Engineer: The site on FliS, a flagellar export chaperone from Ruthenibacterium, is mostly hydrophobic helix surface, bordered by polar side chains and a loop. How can a 65-residue minibinder cover the greasy part while satisfying the polar edges?

The target sequence: MLQNRYQAYKQQSVMTMTQGEMLNTLYDGLLKALYTGQKALESRDYALANQEFIRAQKILNYLKATLNHKYDIANNLEMLYNFFLQEIIKVNVKKSEQNLSVVIEMITQLRDAFVQADKNTRNQG

The starting binder: MSDDEEEIERLIRKIKYYLKKFLKAASSDDGDDEEIKYYWREFIKELRKLFSNPGGPSALALIII

This is the structural model for those sequences.
């Protein structure tokens, strides 16, 4: 019994650390793509803007696909990711800022909420 | 039915409420910017409380990679 519990605990710990690093990497990549796309719009580099906004959309779609729908709140997070997708598509189609700065700030706050929770667990543990 | 379980359910209800209100206001052409900011701020605040509660799902439990 203790041996089985130890193996389950060890396996869970490794998966949690890996998921946390992957999640942080996805959010950082998303924010970098949005920021680069924003700067590309300001410079009228529409080819780069299109490339980076499509990259951002791909990352958001992946984040949606990672949601664990065993938890009801995941449905609500999916609706939020859909909102971000719609705003980014609007920016890319219109080749204008629209609400992009606000969207970037919202995604930053969301990332900080996920990353801060994971960081506190590791520091305390 | 512990006090921790009741708090988790309350947090989830608040998160759903504020996110729903945020999405409705933010998707409207004539949405009030201060209302949008308020609902977003409250959503993030309650989400952080949920992730900090040892009885609730961790942030990573919501993710399958």
């Amino acid at each position: 019994m203790l041996q089985n519990r130890y193996q389950a605990y060890k396996q869970q710990s490794v998966m949690t650390m890996t998921q946390g690093e992957m999640l942080n990497t996805l959010y950082d990549g998303l924010l970098k793509a949005l920021y680069t796309g924003q700067k590309a719009l300001e410079s009228r580099d529409y080819a780069l803007a299109n490339q980076e906004f499509i990259r951002a959309q791909k990352i958001l779609n992946y984040l949606k696909a990672t949601l664990n729908h065993k938890y009801d709140i995941a449905n609500n997070l999916e609706m939020l990711y859909n909102f971000f997708l719609q705003e980014i598509i609007k920016v890319n189609v219109k080749k204008s800022e629209q609400n992009l700065s606000v969207v970037i700030e919202m995604i930053t706050q969301l990332r900080d909420a996920f990353v801060q929770a994971d960081k506190n667990t590791r520091n305390q543990g | 039915m512990s006090d921790d379980e009741e708090e988790i359910e309350r947090l989830i209800r608040k998160i759903k409420y504020y996110l729903k209100k945020f999405l409705k206001a933010a998707s409207s052409d004539d949405g009030d910017d201060e209302e949008i900011k308020y609902y977003w701020r409250e959503f993030i605040k309650e989400l952080r409380k949920l992730f900090s509660n040892p009885g609730g799902p961790s942030a990573l439990a919501l993710i399958i990679i």

Analyst: Every structure and outcome here comes from computation rather than experiment. Each mutant is compared with the template, the best design so far. Swapped residues belong to the binder, and the partners they touch belong to the target.

Engineer: Take p.Ser58Pro, p.Ala61Met and p.Leu62Lys in helix 3. Ser58 has no steady partner; Ala61 and Leu62 hydrogen-bond to Asn68's region through their backbones and touch Tyr71, with Leu62 also on Ile73.

Analyst: This is computed to be strongly unfavorable. Met61 moves to Gln19, Lys62 loses Ile73, and binder residues 57, 59 and 60 lose their packing. Proline may distort the helix, though its effect isn't isolated.

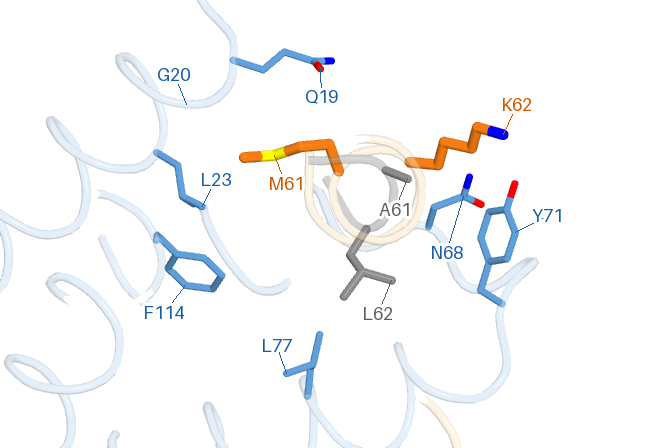
The p.Leu62Lys and p.Ala61Met swaps near target Gln19, Asn68 and Tyr71, with old side chains gray, new ones orange and target residues blue. Dashes in these pictures mark polar contacts in a single prediction; a bond that most other predictions lack is treated as absent in the text.

Engineer: What about p.Ile12Ser, p.Leu47Phe and p.Pro57Phe? Ile12 has no stable contact, Leu47 in helix 2 grazes Ile73, Leu110 and Ala113, and Pro57 rests on Tyr71.

Analyst: They are expected to reduce affinity. Phe47 packs against Leu77, Leu110, Ala113 and Phe114, and Phe57 reaches Ala117 and Thr121, but the pose shifts and other contacts go. Serine might also weaken the binder's own core.

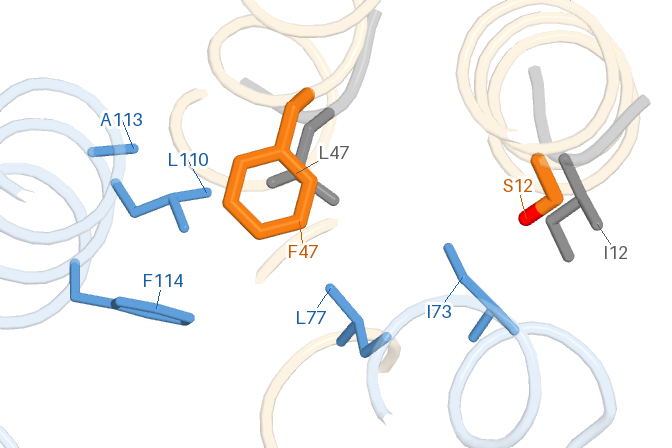
The p.Leu47Phe and p.Ile12Ser swaps, with target Leu77, Leu110 and Phe114.

Engineer: And p.Lys16Asn, p.Ile63Ala and p.Ile64Val? Lys16 in helix 1 salt-bridges Asp72 and touches Asn76. Ile63 packs on Leu23 and Ile64 on Asn68, with backbone bonds to Gln19 and Thr66 respectively.

Analyst: The combination is computed to be unfavorable. Asn16 trades the salt bridge for a hydrogen bond to Asn76. Ala63 moves to Asn68 and Tyr71, and Val64 to Leu23. Helix 3 loses packing elsewhere, which may contribute.

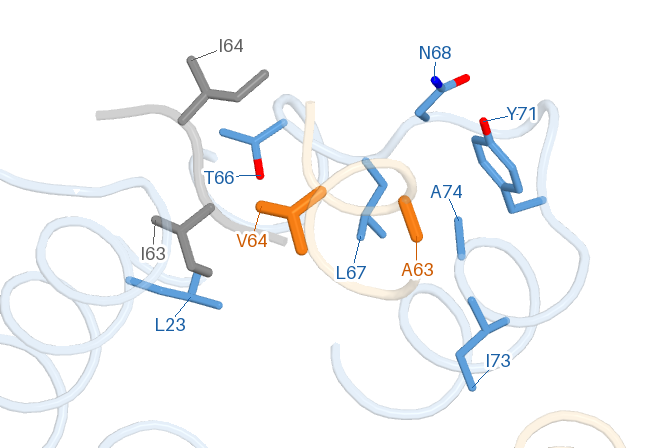
The p.Ile63Ala and p.Ile64Val swaps near target Leu23 and Asn68, with the old binder overlaid on the new pose.

Engineer: Consider p.Leu50Trp, p.Ala61Tyr and p.Ile63Asn. Leu50 skims Ile73, Ala61 meets Asn68 and Tyr71, and Ile63 meets Gln19 and Leu23.

Analyst: These are expected to reduce affinity sharply. The pose shifts, placing Trp50 on Ile73, Tyr61 on Phe114 and Ala117, and Asn63 by Asn68 and Tyr71. The added bulk may not fit the original arrangement.

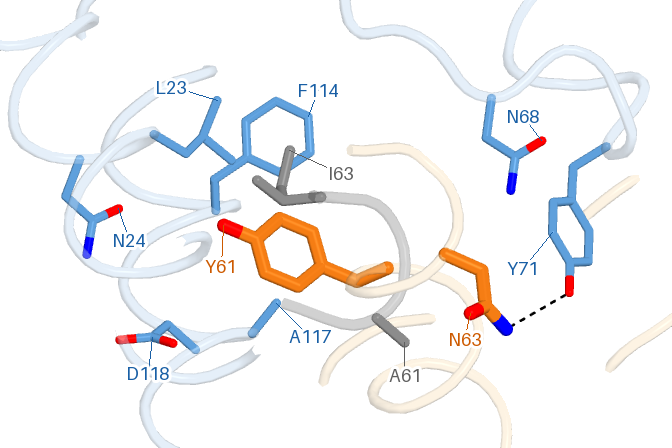
The p.Ala61Tyr and p.Ile63Asn swaps near target Asn68 and Phe114, with the old binder overlaid on the new pose.

Engineer: How about p.Phe22Tyr, p.Phe51Asp and p.Leu62Phe? Phe22 contacts Phe83 and Met106; Phe51 covers Ala113, Phe114 and Ala117; Leu62 meets Asn68, Tyr71 and Ile73.

Analyst: The result is computed to be highly unfavorable, and no reliable complex emerges. Burying aspartate's charge against a nonpolar patch is a plausible cause.

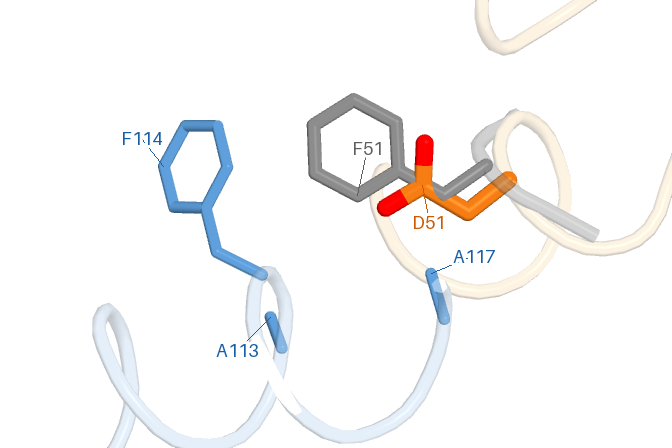
The p.Phe51Asp swap by target Ala113, Phe114 and Ala117, with the mutant overlaid on the earlier pose.

Engineer: Take p.Lys16Asp, p.Leu19Glu and p.Leu47Phe. Lys16 pairs with Asp72, Leu19 packs on Asn76 and Leu80, and Leu47 only brushes Ile73, Leu110 and Ala113.

Analyst: Together they are expected to enhance affinity, and this becomes the template. Asp16 and Glu19 both hydrogen-bond to Asn76, whose amide suits carboxylates. Phe47 spans Ile73, Leu77, Leu110, Ala113 and Phe114, probably filling space that leucine leaves. Its earlier appearance in an unfavorable mutant suggests that the accompanying swaps matter.

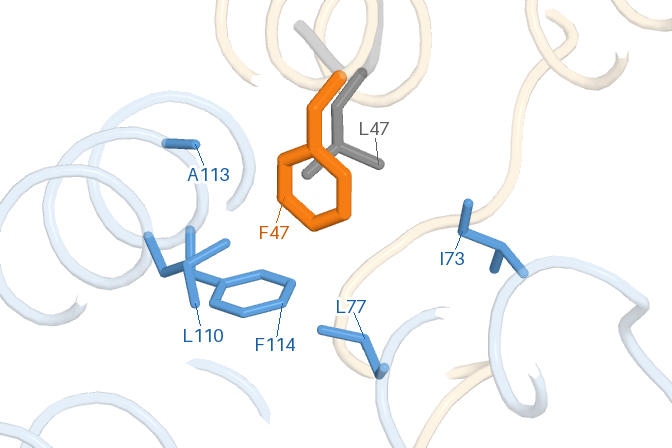
The p.Leu47Phe swap among target Ile73, Leu77, Leu110, Ala113 and Phe114.

Engineer: What of p.Ile15Leu, p.Phe43Gln and p.Pro57Gln? Ile15 sits on Ile73, Phe43 on Leu80, and Pro57 lightly touches Tyr71 and Ile73.

Analyst: They are expected to reduce affinity greatly, leaving no trustworthy pose to inspect. Replacing Phe43's ring with a polar amide could undermine both the fold and the interface.

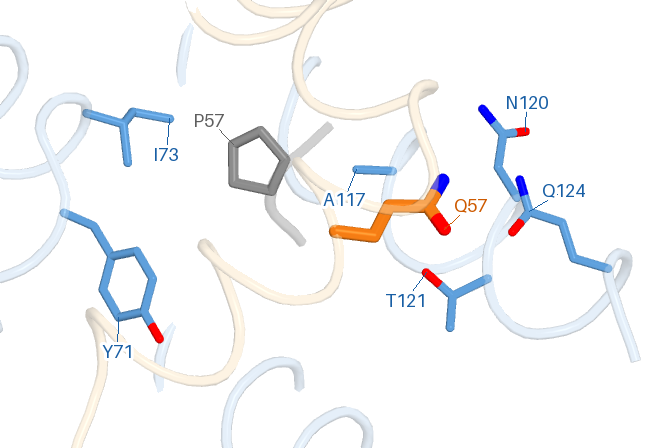
The p.Pro57Gln swap, with target Tyr71, Ile73 and Thr121.

Engineer: And p.Ser58Arg, p.Leu60Val and p.Leu62Lys? Ser58 lacks a partner and Leu60 touches Gln19. Leu62 bonds to Asn68's backbone and packs against Ile73, Ala74, Leu77 and Phe114.

Analyst: Predicted affinity is about unchanged, so the template stays. Lys62 touches only Tyr71, but Val60 takes up Leu23 and Phe114, and Arg58 gains a backbone hydrogen bond with Thr121. The rearranged contacts seem to compensate.

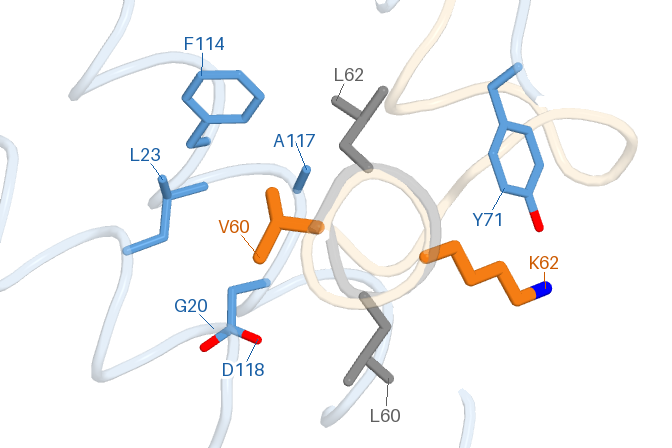
The p.Leu62Lys and p.Leu60Val swaps near target Tyr71 and Phe114, with the old binder overlaid on the new pose.

Engineer: Consider p.Leu50Asp, p.Leu60Gly and p.Ala61Lys. Leu50 now packs on Ile73, Leu60 on Gln19, and Ala61 meets Asn68 and Tyr71.

Analyst: That set is computed to be very unfavorable. Lys61 keeps alanine's contacts, while Asp50 and Gly60 scarcely reach the target. Lost hydrophobic cover and glycine's flexibility are likely costs.

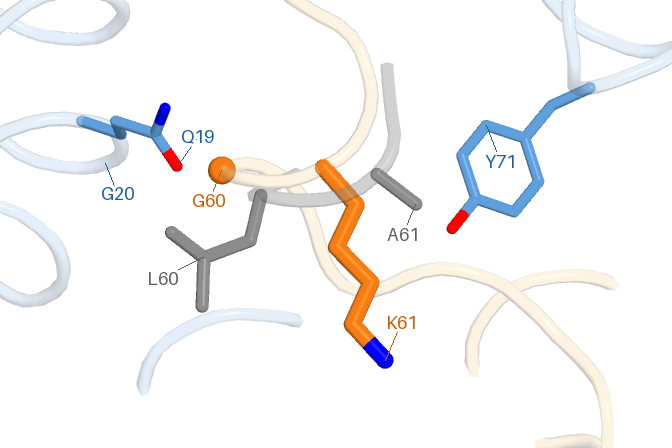
The p.Ala61Lys and p.Leu60Gly swaps beside target Gln19, Gly20 and Tyr71.

Engineer: How do p.Phe51Leu, p.Ala61Met and p.Ile65Ser fare? Phe51 contacts Ile73 and Phe114, Ala61 meets Asn68 and Tyr71, and terminal Ile65 touches Met22.

Analyst: They are computed to be favorable and carry forward. Leu51 lies across Ala113, Phe114 and Ala117, perhaps fitting better beside the binder's Phe47. Met61 preserves alanine's contacts, and Ser65 touches Asn68 and bonds backbone to backbone with Thr66.

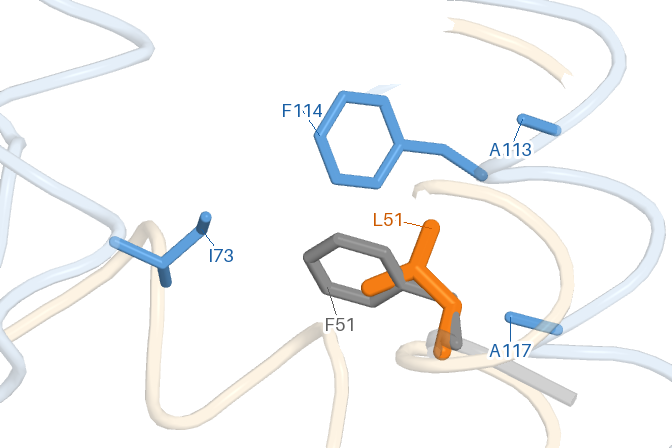
The p.Phe51Leu swap near target Ala113, Phe114 and Ala117.

Engineer: Take p.Pro57Phe, p.Leu62Lys and p.Ile63Ala. Pro57 touches Tyr71, and Leu62 meets Asn68, Tyr71 and Ile73. Ile63 packs on Leu23 and Phe114, with a backbone bond to Thr66.

Analyst: This mutant is expected to enhance affinity and becomes the template. Phe57 covers Ala117 and Thr121, and Lys62 rests on Tyr71. Ala63 takes over the backbone bond to Asn68 and nestles against Tyr71 and Ala74. Each swap also appears in an unfavorable mutant, so the benefit probably depends on how helix 3 settles as a whole.

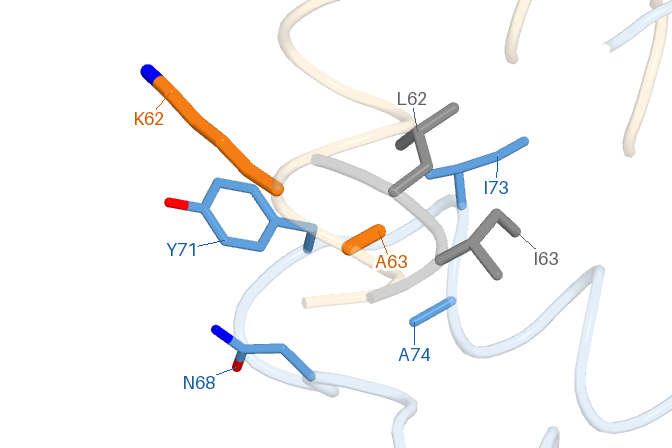
The p.Ile63Ala and p.Leu62Lys swaps near target Asn68, Tyr71 and Ala74, with the old binder overlaid on the new pose.

Engineer: What about p.Trp40Met, p.Ala59Phe and p.Lys62Val? Trp40 packs on Leu80, Met106 and Leu110 and hydrogen-bonds to Gln109. Ala59 grazes Tyr71 and Ile73; Lys62 touches Tyr71.

Analyst: The effect is computed to be roughly neutral, and the template stands. Met40 contacts Met79, Leu80, Phe83 and Met106, Phe59 reaches Ile73, and Val62 keeps Tyr71. New packing may offset the lost hydrogen bond.

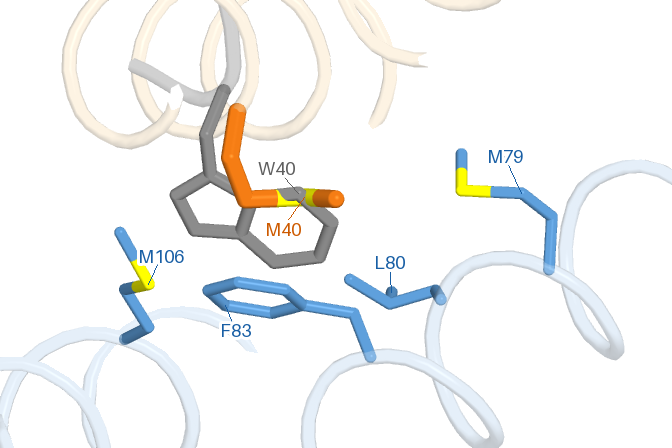
The p.Trp40Met swap among target Met79, Leu80, Phe83 and Met106, with the old binder overlaid on the new pose.

Engineer: And p.Glu19Leu, p.Leu51Phe and p.Met61Phe? Glu19 hydrogen-bonds to Asn76, Leu51 covers Ala113, Phe114 and Ala117, and Met61 has packing and a backbone bond with Gln19.

Analyst: These are expected to reduce affinity substantially. Leu19 packs on Asn76 and Leu80, Phe51 loses Ala113, and Phe61 moves to Gly20. Binder Trp40 and Ile44 both leave Leu110, suggesting that the new rings disturb helix 2's seating.

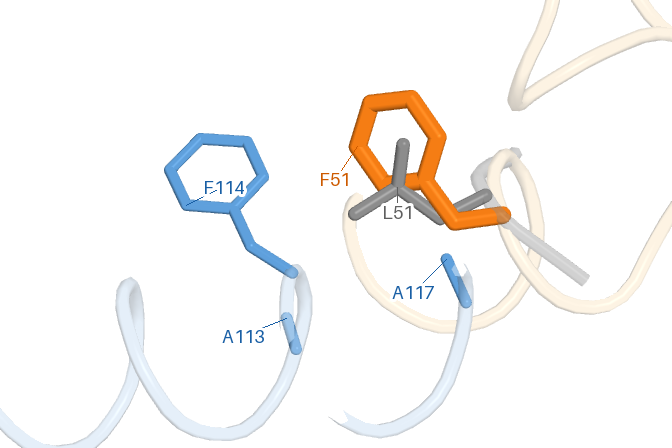
The p.Leu51Phe swap against target Ala113, Phe114 and Ala117.

Engineer: Consider p.Glu19Asp, p.Arg48Ile and p.Ala63Phe. Glu19 bonds to Asn76, Arg48 leans on Ala113, and Ala63 meets Asn68, Tyr71 and Ala74.

Analyst: The outcome is computed to be markedly unfavorable. Asp19 retains the bond, but Ile48 hardly reaches Ala113. Phe63 exchanges Ala74 for Ile73, and binder Met61 loses Gln19, so the ring may crowd this arrangement.

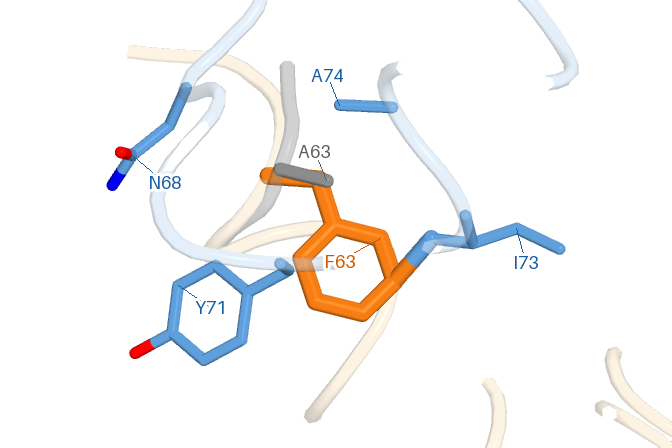
The p.Ala63Phe swap beside target Asn68, Tyr71, Ile73 and Ala74.

Engineer: What happens with p.Leu50Asn, p.Met61Ala and p.Lys62Tyr? Their old partners are Ile73, Gln19 and Tyr71, respectively.

Analyst: They are expected to reduce affinity steeply. Asn50 only skims Ile73, Ala61 just brushes Thr66, and Tyr62 turns to Gln19. Binder Ala63 loses Asn68 and Tyr71, which suggests that helix 3 slips off the loop.

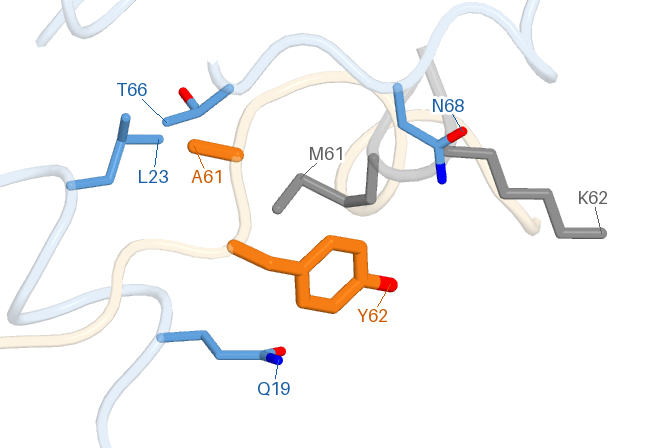
The p.Lys62Tyr and p.Met61Ala swaps near target Gln19 and Thr66, with the old binder overlaid on the new pose.

Engineer: Take p.Asp16Glu, p.Phe57Tyr and p.Ile64Val. Asp16 bonds to Asn76, Phe57 covers Ala117 and Thr121, and Ile64 packs against Leu23, Leu77 and Phe114.

Analyst: Little change in affinity is expected, so the template remains. Glu16 still touches Asn76, Tyr57 keeps both partners, and Val64 packs more loosely. Binder Met61 gains Phe114, perhaps compensating.

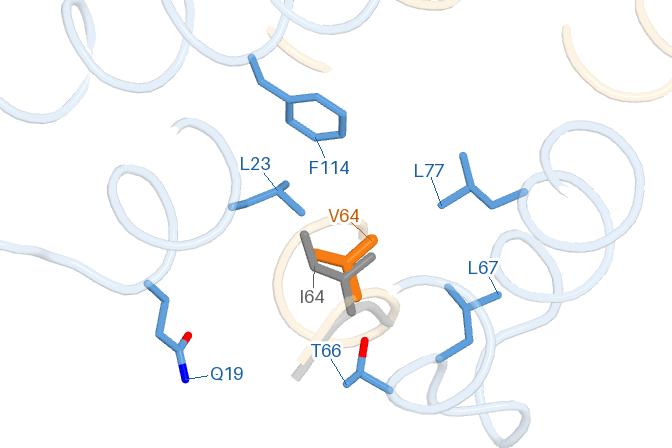
The p.Ile64Val swap near target Leu23, Leu77 and Phe114.

Engineer: How about p.Glu19Leu, p.Phe57Arg and p.Lys62Ala? Glu19 bonds to Asn76, Phe57 lies on Ala117 and Thr121, and Lys62 on Tyr71.

Analyst: This is computed to be about neutral and isn't carried forward. Leu19 packs on Asn76 and Leu80, Arg57 keeps Ala117 and salt-bridges Asp118, and Ala62 retains Tyr71. Glu19's hydrogen bond appears dispensable here.

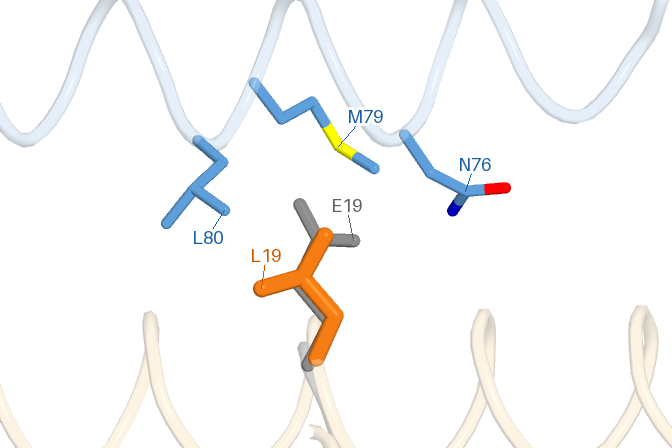
The p.Glu19Leu swap beside target Asn76, Met79 and Leu80.

Engineer: Which design comes out best overall?

Analyst: It is the template completed by p.Pro57Phe, p.Leu62Lys and p.Ile63Ala. Its interface is confidently modelled, and its accumulated swaps are expected to enhance affinity greatly over the start.

Its sequence: MSDDEEEIERLIRKIDYYEKKFLKAASSDDGDDEEIKYYWREFIKEFRKLLSNPGGFSALMKAIS

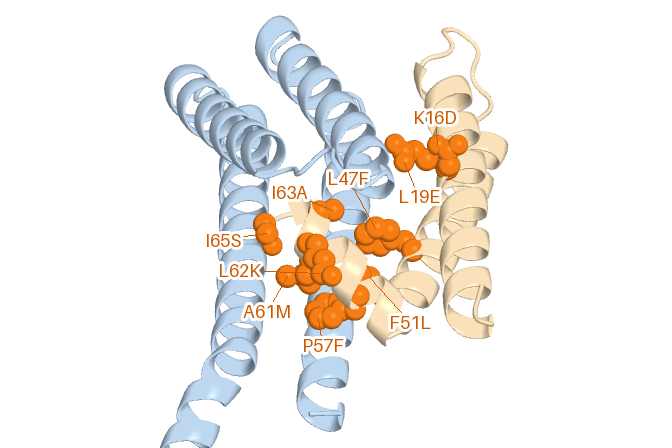
The final complex, with the target pale blue, the binder pale orange and side chains that differ from the start as orange spheres.

Engineer: So what does this target want from a binder?

Analyst: The predictions favor a broad hydrophobic center. Binder Phe22, Leu23, Trp40, Phe43 and Ile44 cover the target around Leu80, Phe83, Met106 and Leu110. Phe47 reaches Leu77 and Phe114, flanked by the smaller Leu50 on Ile73 and Leu51 on Ala113 and Ala117. In helix 3, the favored arrangement has Met61 on Gln19, a small Ala63 bonded to Asn68's backbone, and Leu60 and Ile64 on Phe114.

The edges allow more choice. Carboxylates at binder positions 16 and 19 suit target Asn76, though leucine also serves at 19. Position 57 accepts a ring or arginine, and 62 accepts lysine, valine or alanine.

The predictions argue against polar residues at binder positions 43, 50 and 51, aromatic rings at 61 through 63, and proline or glycine at 58 and 60, respectively. Since the swaps always come in groups, these are inferences about combinations, and no single residue's contribution is established.